# Nanobody substitutions against the ubiquitin-like domain of DNA damage-inducible protein 1

The starting design was a 121-residue nanobody (VHH) directed at the ubiquitin-like domain of DNA damage-inducible protein 1 from Kluyveromyces lactis. All structures and outcomes described here were predicted by modelling, and none was checked by experiment.

Target sequence: MNITVTYEHSDDVLGPFELSEDMSLIDLFALIDFKEESQIIFHNMKQLDTKNTNITLKEAGLQNHDMLLIKPKNPAS

Starting nanobody: QVQLQESGGGLVQAGGSLRLSCAASGRIDSSYTMGWFRQAPGTEREFVAAIILSSGSTYYADSVKGRFTISIDKAKNTVYLQMNSLKPEDTAVYYCAAWGRTSSSINIHYWGQGTQVTVSS

Residues are numbered sequentially along each chain, not by an antibody scheme.

The nanobody engaged the target with both framework and loops. Framework F37 and F47 lay against the target's L14–F17 stretch. In CDR2, I52 rested on target A30, and Y59 on target M23, D27 and L31. In CDR3, W99 packed against target L14, R101 formed a salt bridge with target D33, S105 and N107 hydrogen-bonded to target Q39, and H109 lay against target Y7.

Each variant was made from, and compared with, the best design up to that point, called the template.

## 1. G100→T

G100→T in CDR3 was predicted to boost binding. Threonine, like glycine, only grazed target D33, but hydrogen bonds appeared nearby: R101 to the target D33 backbone, S105 to target S38, and H109 to target Y7. S105 lost its packing on target P72. Replacing flexible glycine may have steadied the loop. This variant became the template.

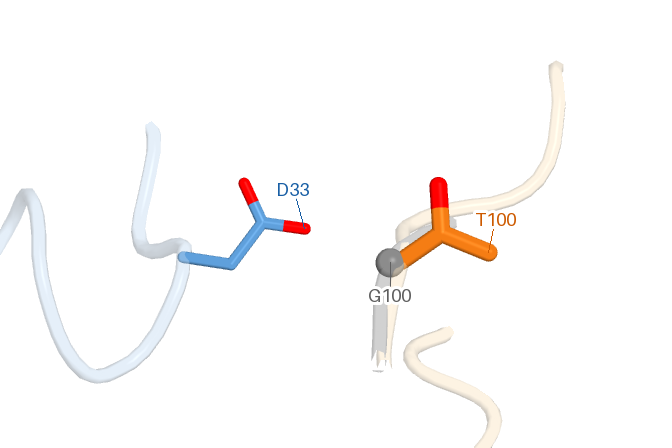
G100→T beside target D33, with the old side chain in gray, the new one in orange and target residues in blue. In every panel, a dashed line is a polar contact in that particular model; only those that persist from model to model count as bonds in the text.

## 2. N107→K

Predicted binding was much weaker with N107→K in CDR3. Asparagine had packed on target Y7 and hydrogen-bonded to target Q39 and the D33 backbone, whereas lysine merely brushed target D12. R101 also lost its salt bridge to target D33. The long, charged chain apparently could not replace a compact amide.

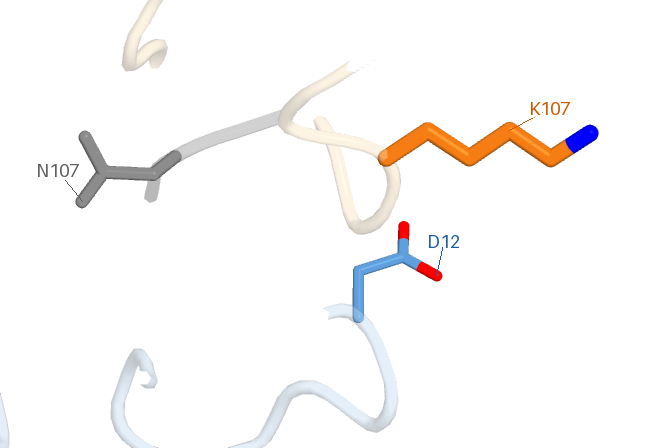
N107→K near target D12, with the earlier binder superposed on the new pose.

## 3. S104→T

S104→T in CDR3 was far inferior by the score, and the variant could not be placed reliably on the target. Serine had made only marginal contact with target P72, so its contacts did not explain the loss. Threonine's branched β-carbon may have disturbed the loop's shape.

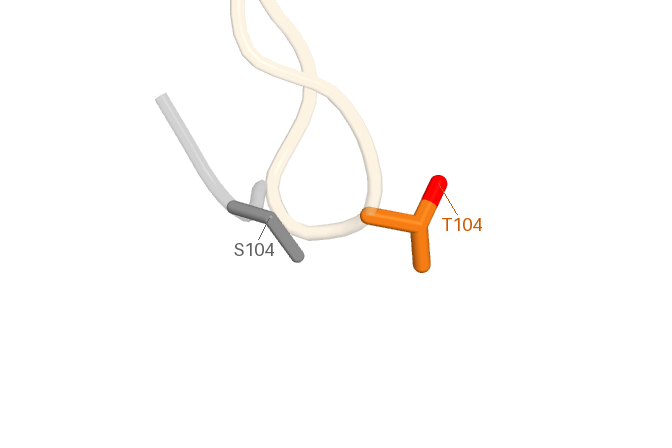
S104→T, with no target residue near enough to be drawn.

## 4. R101→N

R101→N in CDR3 was predicted to diminish binding. Asparagine kept the hydrogen bonds to target D33 and escaped arginine's like-charge proximity to target K35, but gave up the salt bridge and packing with D33. N107 also lost its bonds to target D33 and Q39. New contacts from T100 and S105 evidently did not compensate.

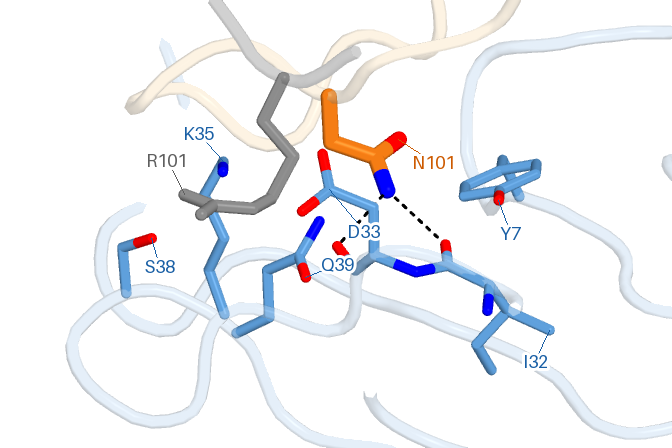
R101→N among target D33, K35, S38 and Q39.

## 5. S105→T

The S105→T variant, altered in CDR3, was expected to be a much weaker binder and had no dependable pose. Serine had hydrogen-bonded to target S38 and, through its backbone, to target Q39. Threonine retains the hydroxyl, which suggests that its extra methyl group was poorly accommodated.

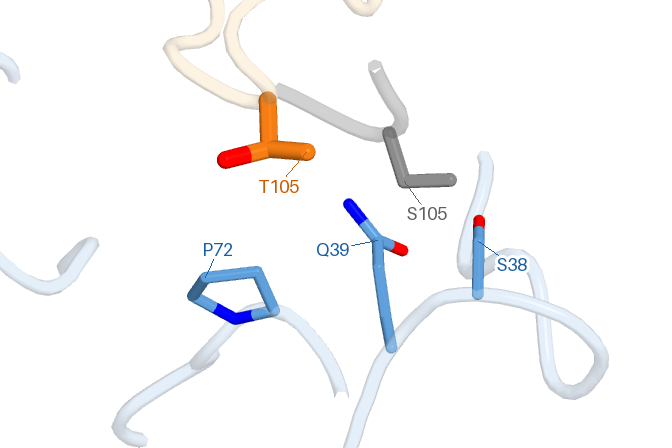
S105→T beside target S38, Q39 and P72.

## 6. N107→D

N107→D was predicted to destabilize the complex severely, leaving its arrangement uncertain. Aspartate matches asparagine in size, but lacks the amide hydrogens that probably served the bonds to target Q39 and the D33 backbone. It would also bring negative charge near target D12 and D33.

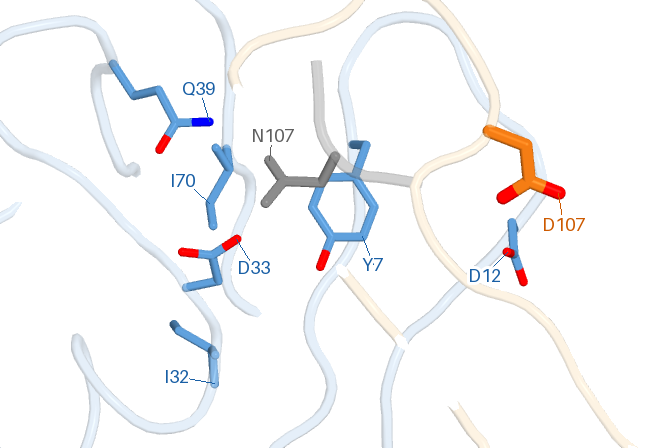
N107→D, superposed on the earlier pose, among target Y7, D12, D33 and Q39.

## 7. I52→R

With I52→R in CDR2, predicted binding was weaker. Isoleucine's packing on target A30 gave way to a hydrogen bond with the A30 backbone and a salt bridge with target D33. However, arginine sat near the like-charged target K35, and H109 lost its hydrogen bonds to target Y7 and D12. The new polar contacts seemed not to repay these costs.

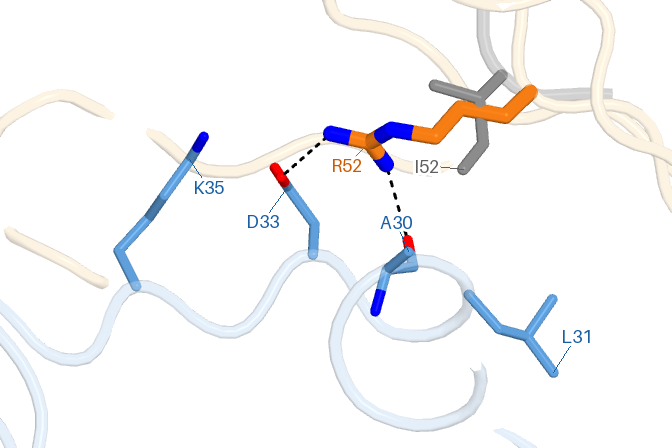
I52→R beside target A30, L31, D33 and K35.

## 8. S105→L

S105→L was predicted to diminish binding sharply, and no trustworthy pose emerged. Leucine cannot reproduce serine's side-chain hydrogen bond to target S38. As with threonine, added nonpolar bulk appeared ill-suited to this polar site.

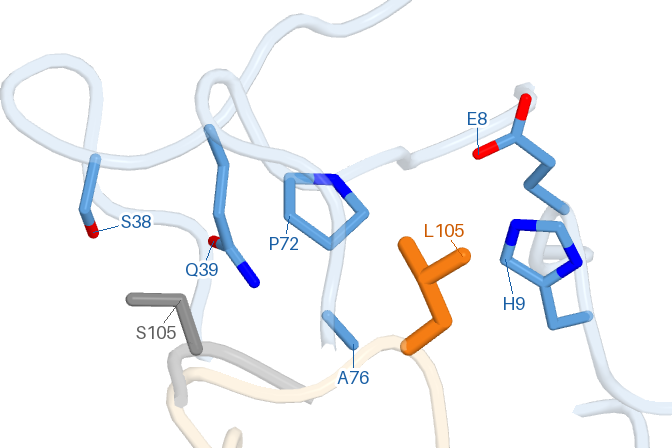
S105→L, superposed on the earlier pose, near target S38, Q39 and P72.

## 9. S104→Y

S104→Y left predicted binding essentially unchanged and was not carried forward. Tyrosine, like serine, only skimmed target P72. Tolerance of so large a ring argued against size as the problem with threonine, leaving β-branching as a possible cause.

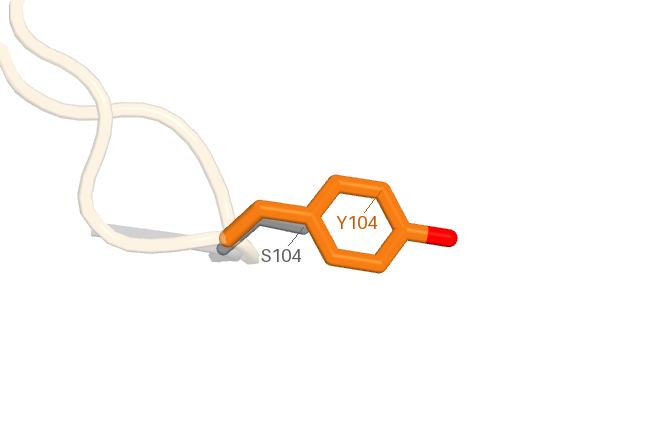
S104→Y, with no target residue within drawing range.

## 10. N107→R

N107→R was far inferior by the score, and its position on the target could not be established with confidence. The substitution removed the amide that had lain against target Y7 and linked target D33 and Q39. Arginine can donate hydrogen bonds, but was probably too long for that geometry.

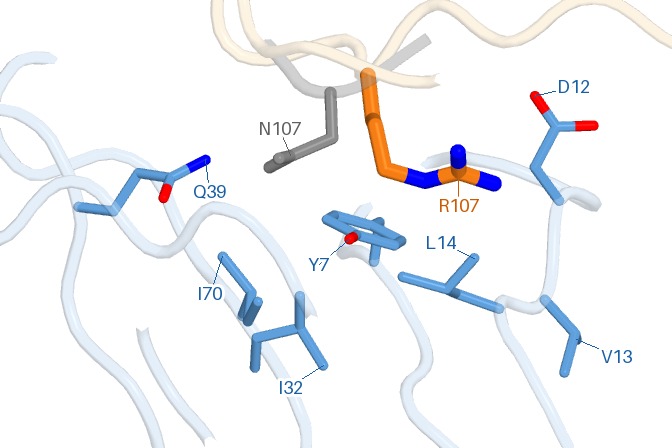
N107→R among target Y7, D12, L14 and Q39.

## 11. H109→L

Predicted binding was much stronger with H109→L in CDR3. Histidine had hydrogen-bonded to target Y7 and D12 and packed on Y7 and L14. Leucine packed on target D12 and L14 without any hydrogen bond, suggesting that nonpolar fit mattered more here.

In the framework, E46 no longer lay near the like-charged target E18, which may also have helped, while F47 and D62 lost contact with target L19 and S20, respectively. This variant, carrying T100 and L109, became the template.

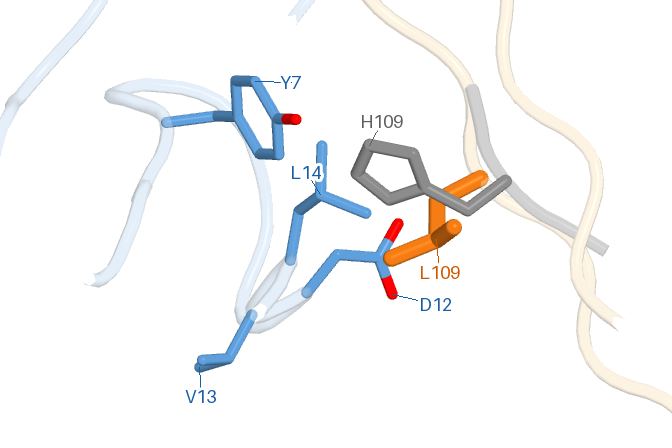
H109→L beside target Y7, D12, V13 and L14.

## 12. S31→R

S31→R in CDR1 was predicted to destabilize the complex markedly. Both residues made only glancing contact with target D33, so arginine gained no salt bridge. Meanwhile, R101 lost its own salt bridge and packing with D33, perhaps because another large cation nearby displaced it.

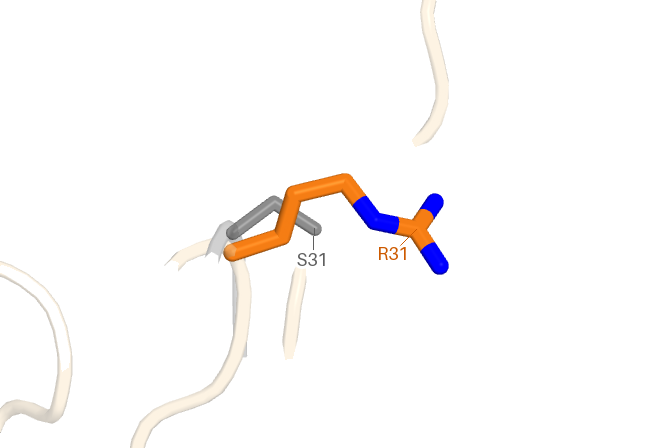
S31→R, with no target residue close enough to appear.

## 13. I52→R

On the template containing L109, I52→R was expected to give a much weaker binder. Arginine this time kept the packing on target A30, while again bonding to its backbone and forming a salt bridge with target D33. R101, however, no longer packed on D33. The arginines may have competed, although the contacts did not account for so large a decline.

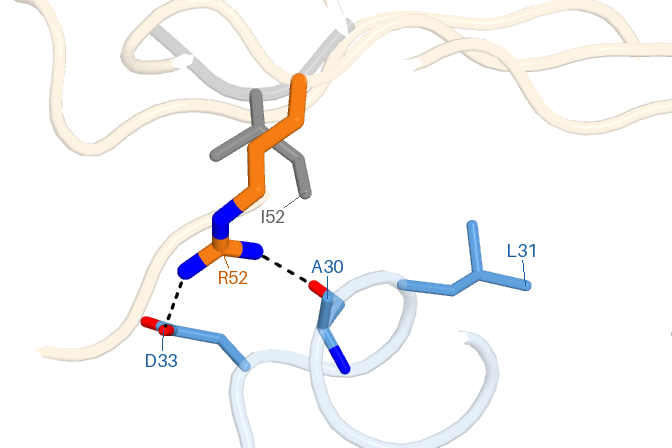
I52→R beside target A30, L31 and D33.

## 14. N107→R

Predicted binding was far weaker when N107→R was introduced into the current template. Arginine lay at the fringe of target D12 and kept none of asparagine's contacts with target Y7, D33 or Q39. S105 also lost its hold on target S38 and Q39, although W99 gained packing on target F17. N107 therefore appeared to support the neighbouring loop as well.

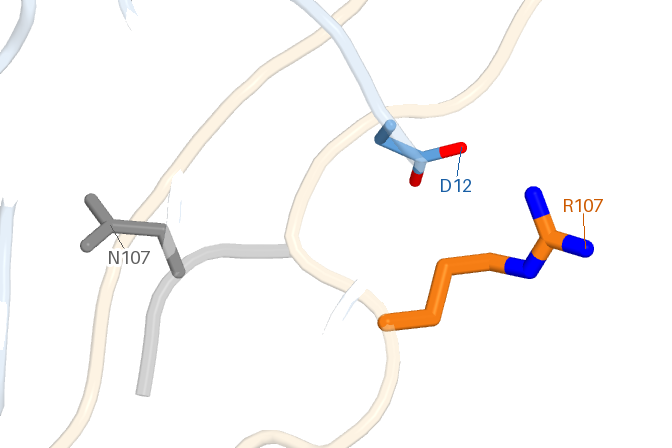
N107→R near target D12, with the earlier binder superposed on the new pose.

## 15. R101→Y

R101→Y was inferior by the score. Tyrosine retained the backbone hydrogen bond to target D33 and packed on target K35, S38 and Q39, but could form no salt bridge. S105 lost its contacts with target S38 and Q39. As with asparagine, the charge pairing with D33 seemed worth more than relief from repulsion by K35.

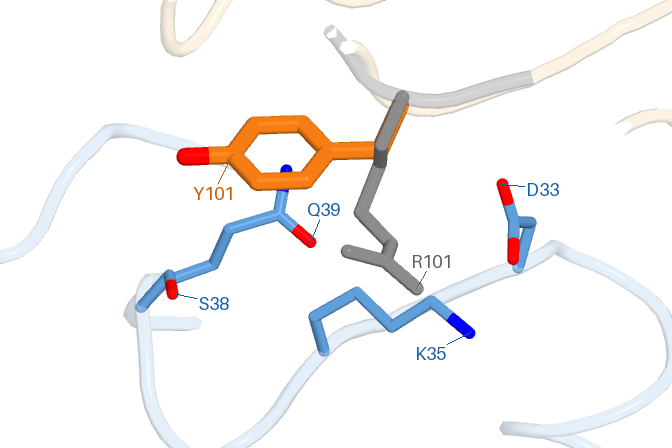
R101→Y among target D33, K35, S38 and Q39.

## 16. I52→W

I52→W was predicted to diminish binding greatly and yielded no reliable arrangement of the complex. Isoleucine had rested on A30 in the target's helix. Together with the arginine variants, this suggested limited room for a larger side chain, even a hydrophobic one.

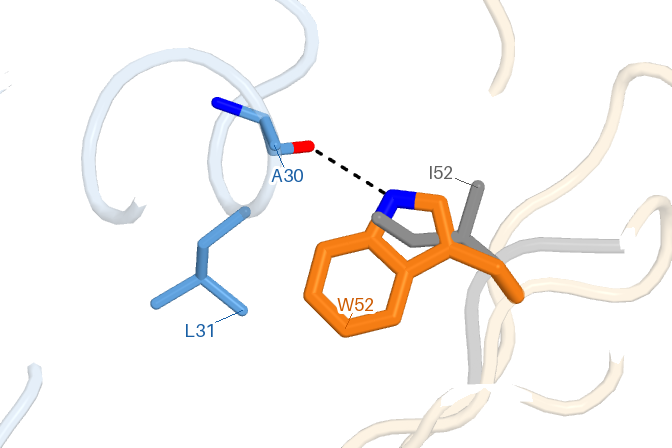
I52→W beside target A30 and L31.

## 17. T33→V

The T33→V variant, altered in CDR1, was expected to be a weaker binder. Threonine had lightly touched target L31, and the similarly shaped valine grazed target A30, L31 and D33. Y59 gained a hydrogen bond to target D27, but R101 lost its salt bridge to target D33, and N107 its bond to that residue's backbone. The hydroxyl may have helped organize this polar cluster.

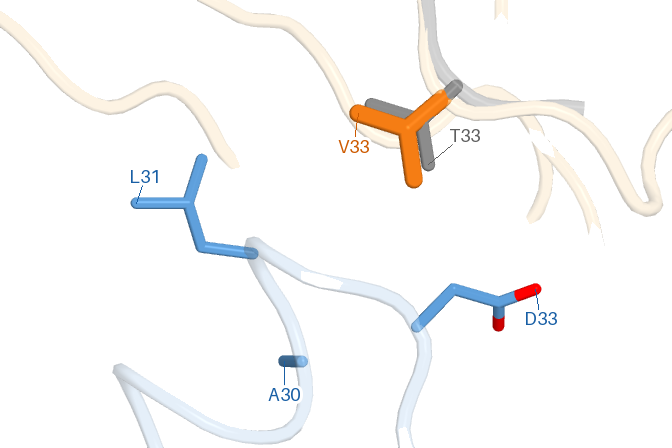
T33→V near target A30, L31 and D33.

## 18. S105→D

S105→D was predicted to stabilize the complex and was carried forward. Aspartate kept serine's hydrogen bond and packing with target S38 and its backbone bond to target Q39, so the contacts did not explain the gain. The carboxylate may be a better hydrogen-bond acceptor or benefit from nearby target K35, although no salt bridge was seen.

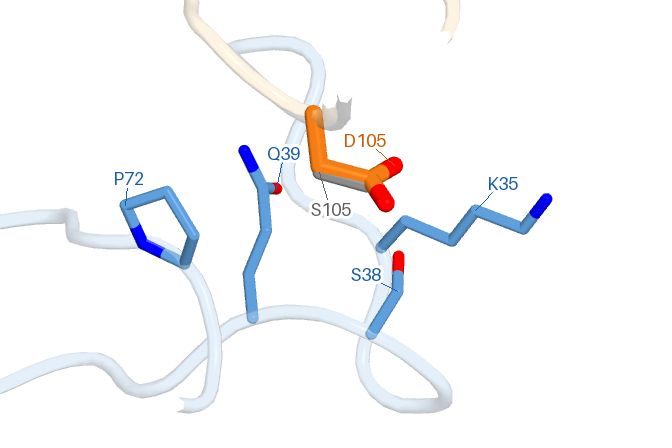
S105→D among target K35, S38, Q39 and P72.

## The final design and the target's preferences

The best design combined G100→T, H109→L and S105→D, all in CDR3. Its predicted binding was much stronger than that of the starting nanobody, and its interface was modelled with confidence.

Final nanobody: QVQLQESGGGLVQAGGSLRLSCAASGRIDSSYTMGWFRQAPGTEREFVAAIILSSGSTYYADSVKGRFTISIDKAKNTVYLQMNSLKPEDTAVYYCAAWTRTSSDINILYWGQGTQVTVSS

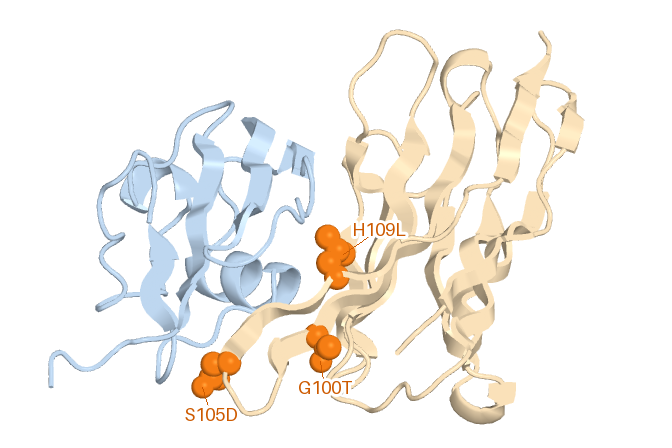
The final complex, with the target in pale blue, the binder in pale orange and the side chains that differ from the start as orange spheres.

The predictions favored nonpolar cover for the target's L14–F17 stretch and helix. F37, F47, W99 and Y59 supplied much of it, although none was varied. Position 109 preferred leucine to histidine against target D12 and L14, and position 52 preferred isoleucine to larger residues against target A30.

The target's polar patch favored closely matched CDR3 partners: arginine at 101 to pair with D33, the neutral amide of asparagine at 107 to link D33 and Q39 beside Y7, and aspartate or, less favorably, serine at 105 to bond with S38. Threonine was preferred to glycine at 100 and to valine at 33, possibly for supporting these contacts.

The predictions argued against extra arginines at 31 or 52, tryptophan at 52, charge of either sign at 107, added nonpolar bulk at 105 and threonine at 104. A new salt bridge did not by itself improve a design, and inferior variants often disturbed the existing network around target D33 and Q39.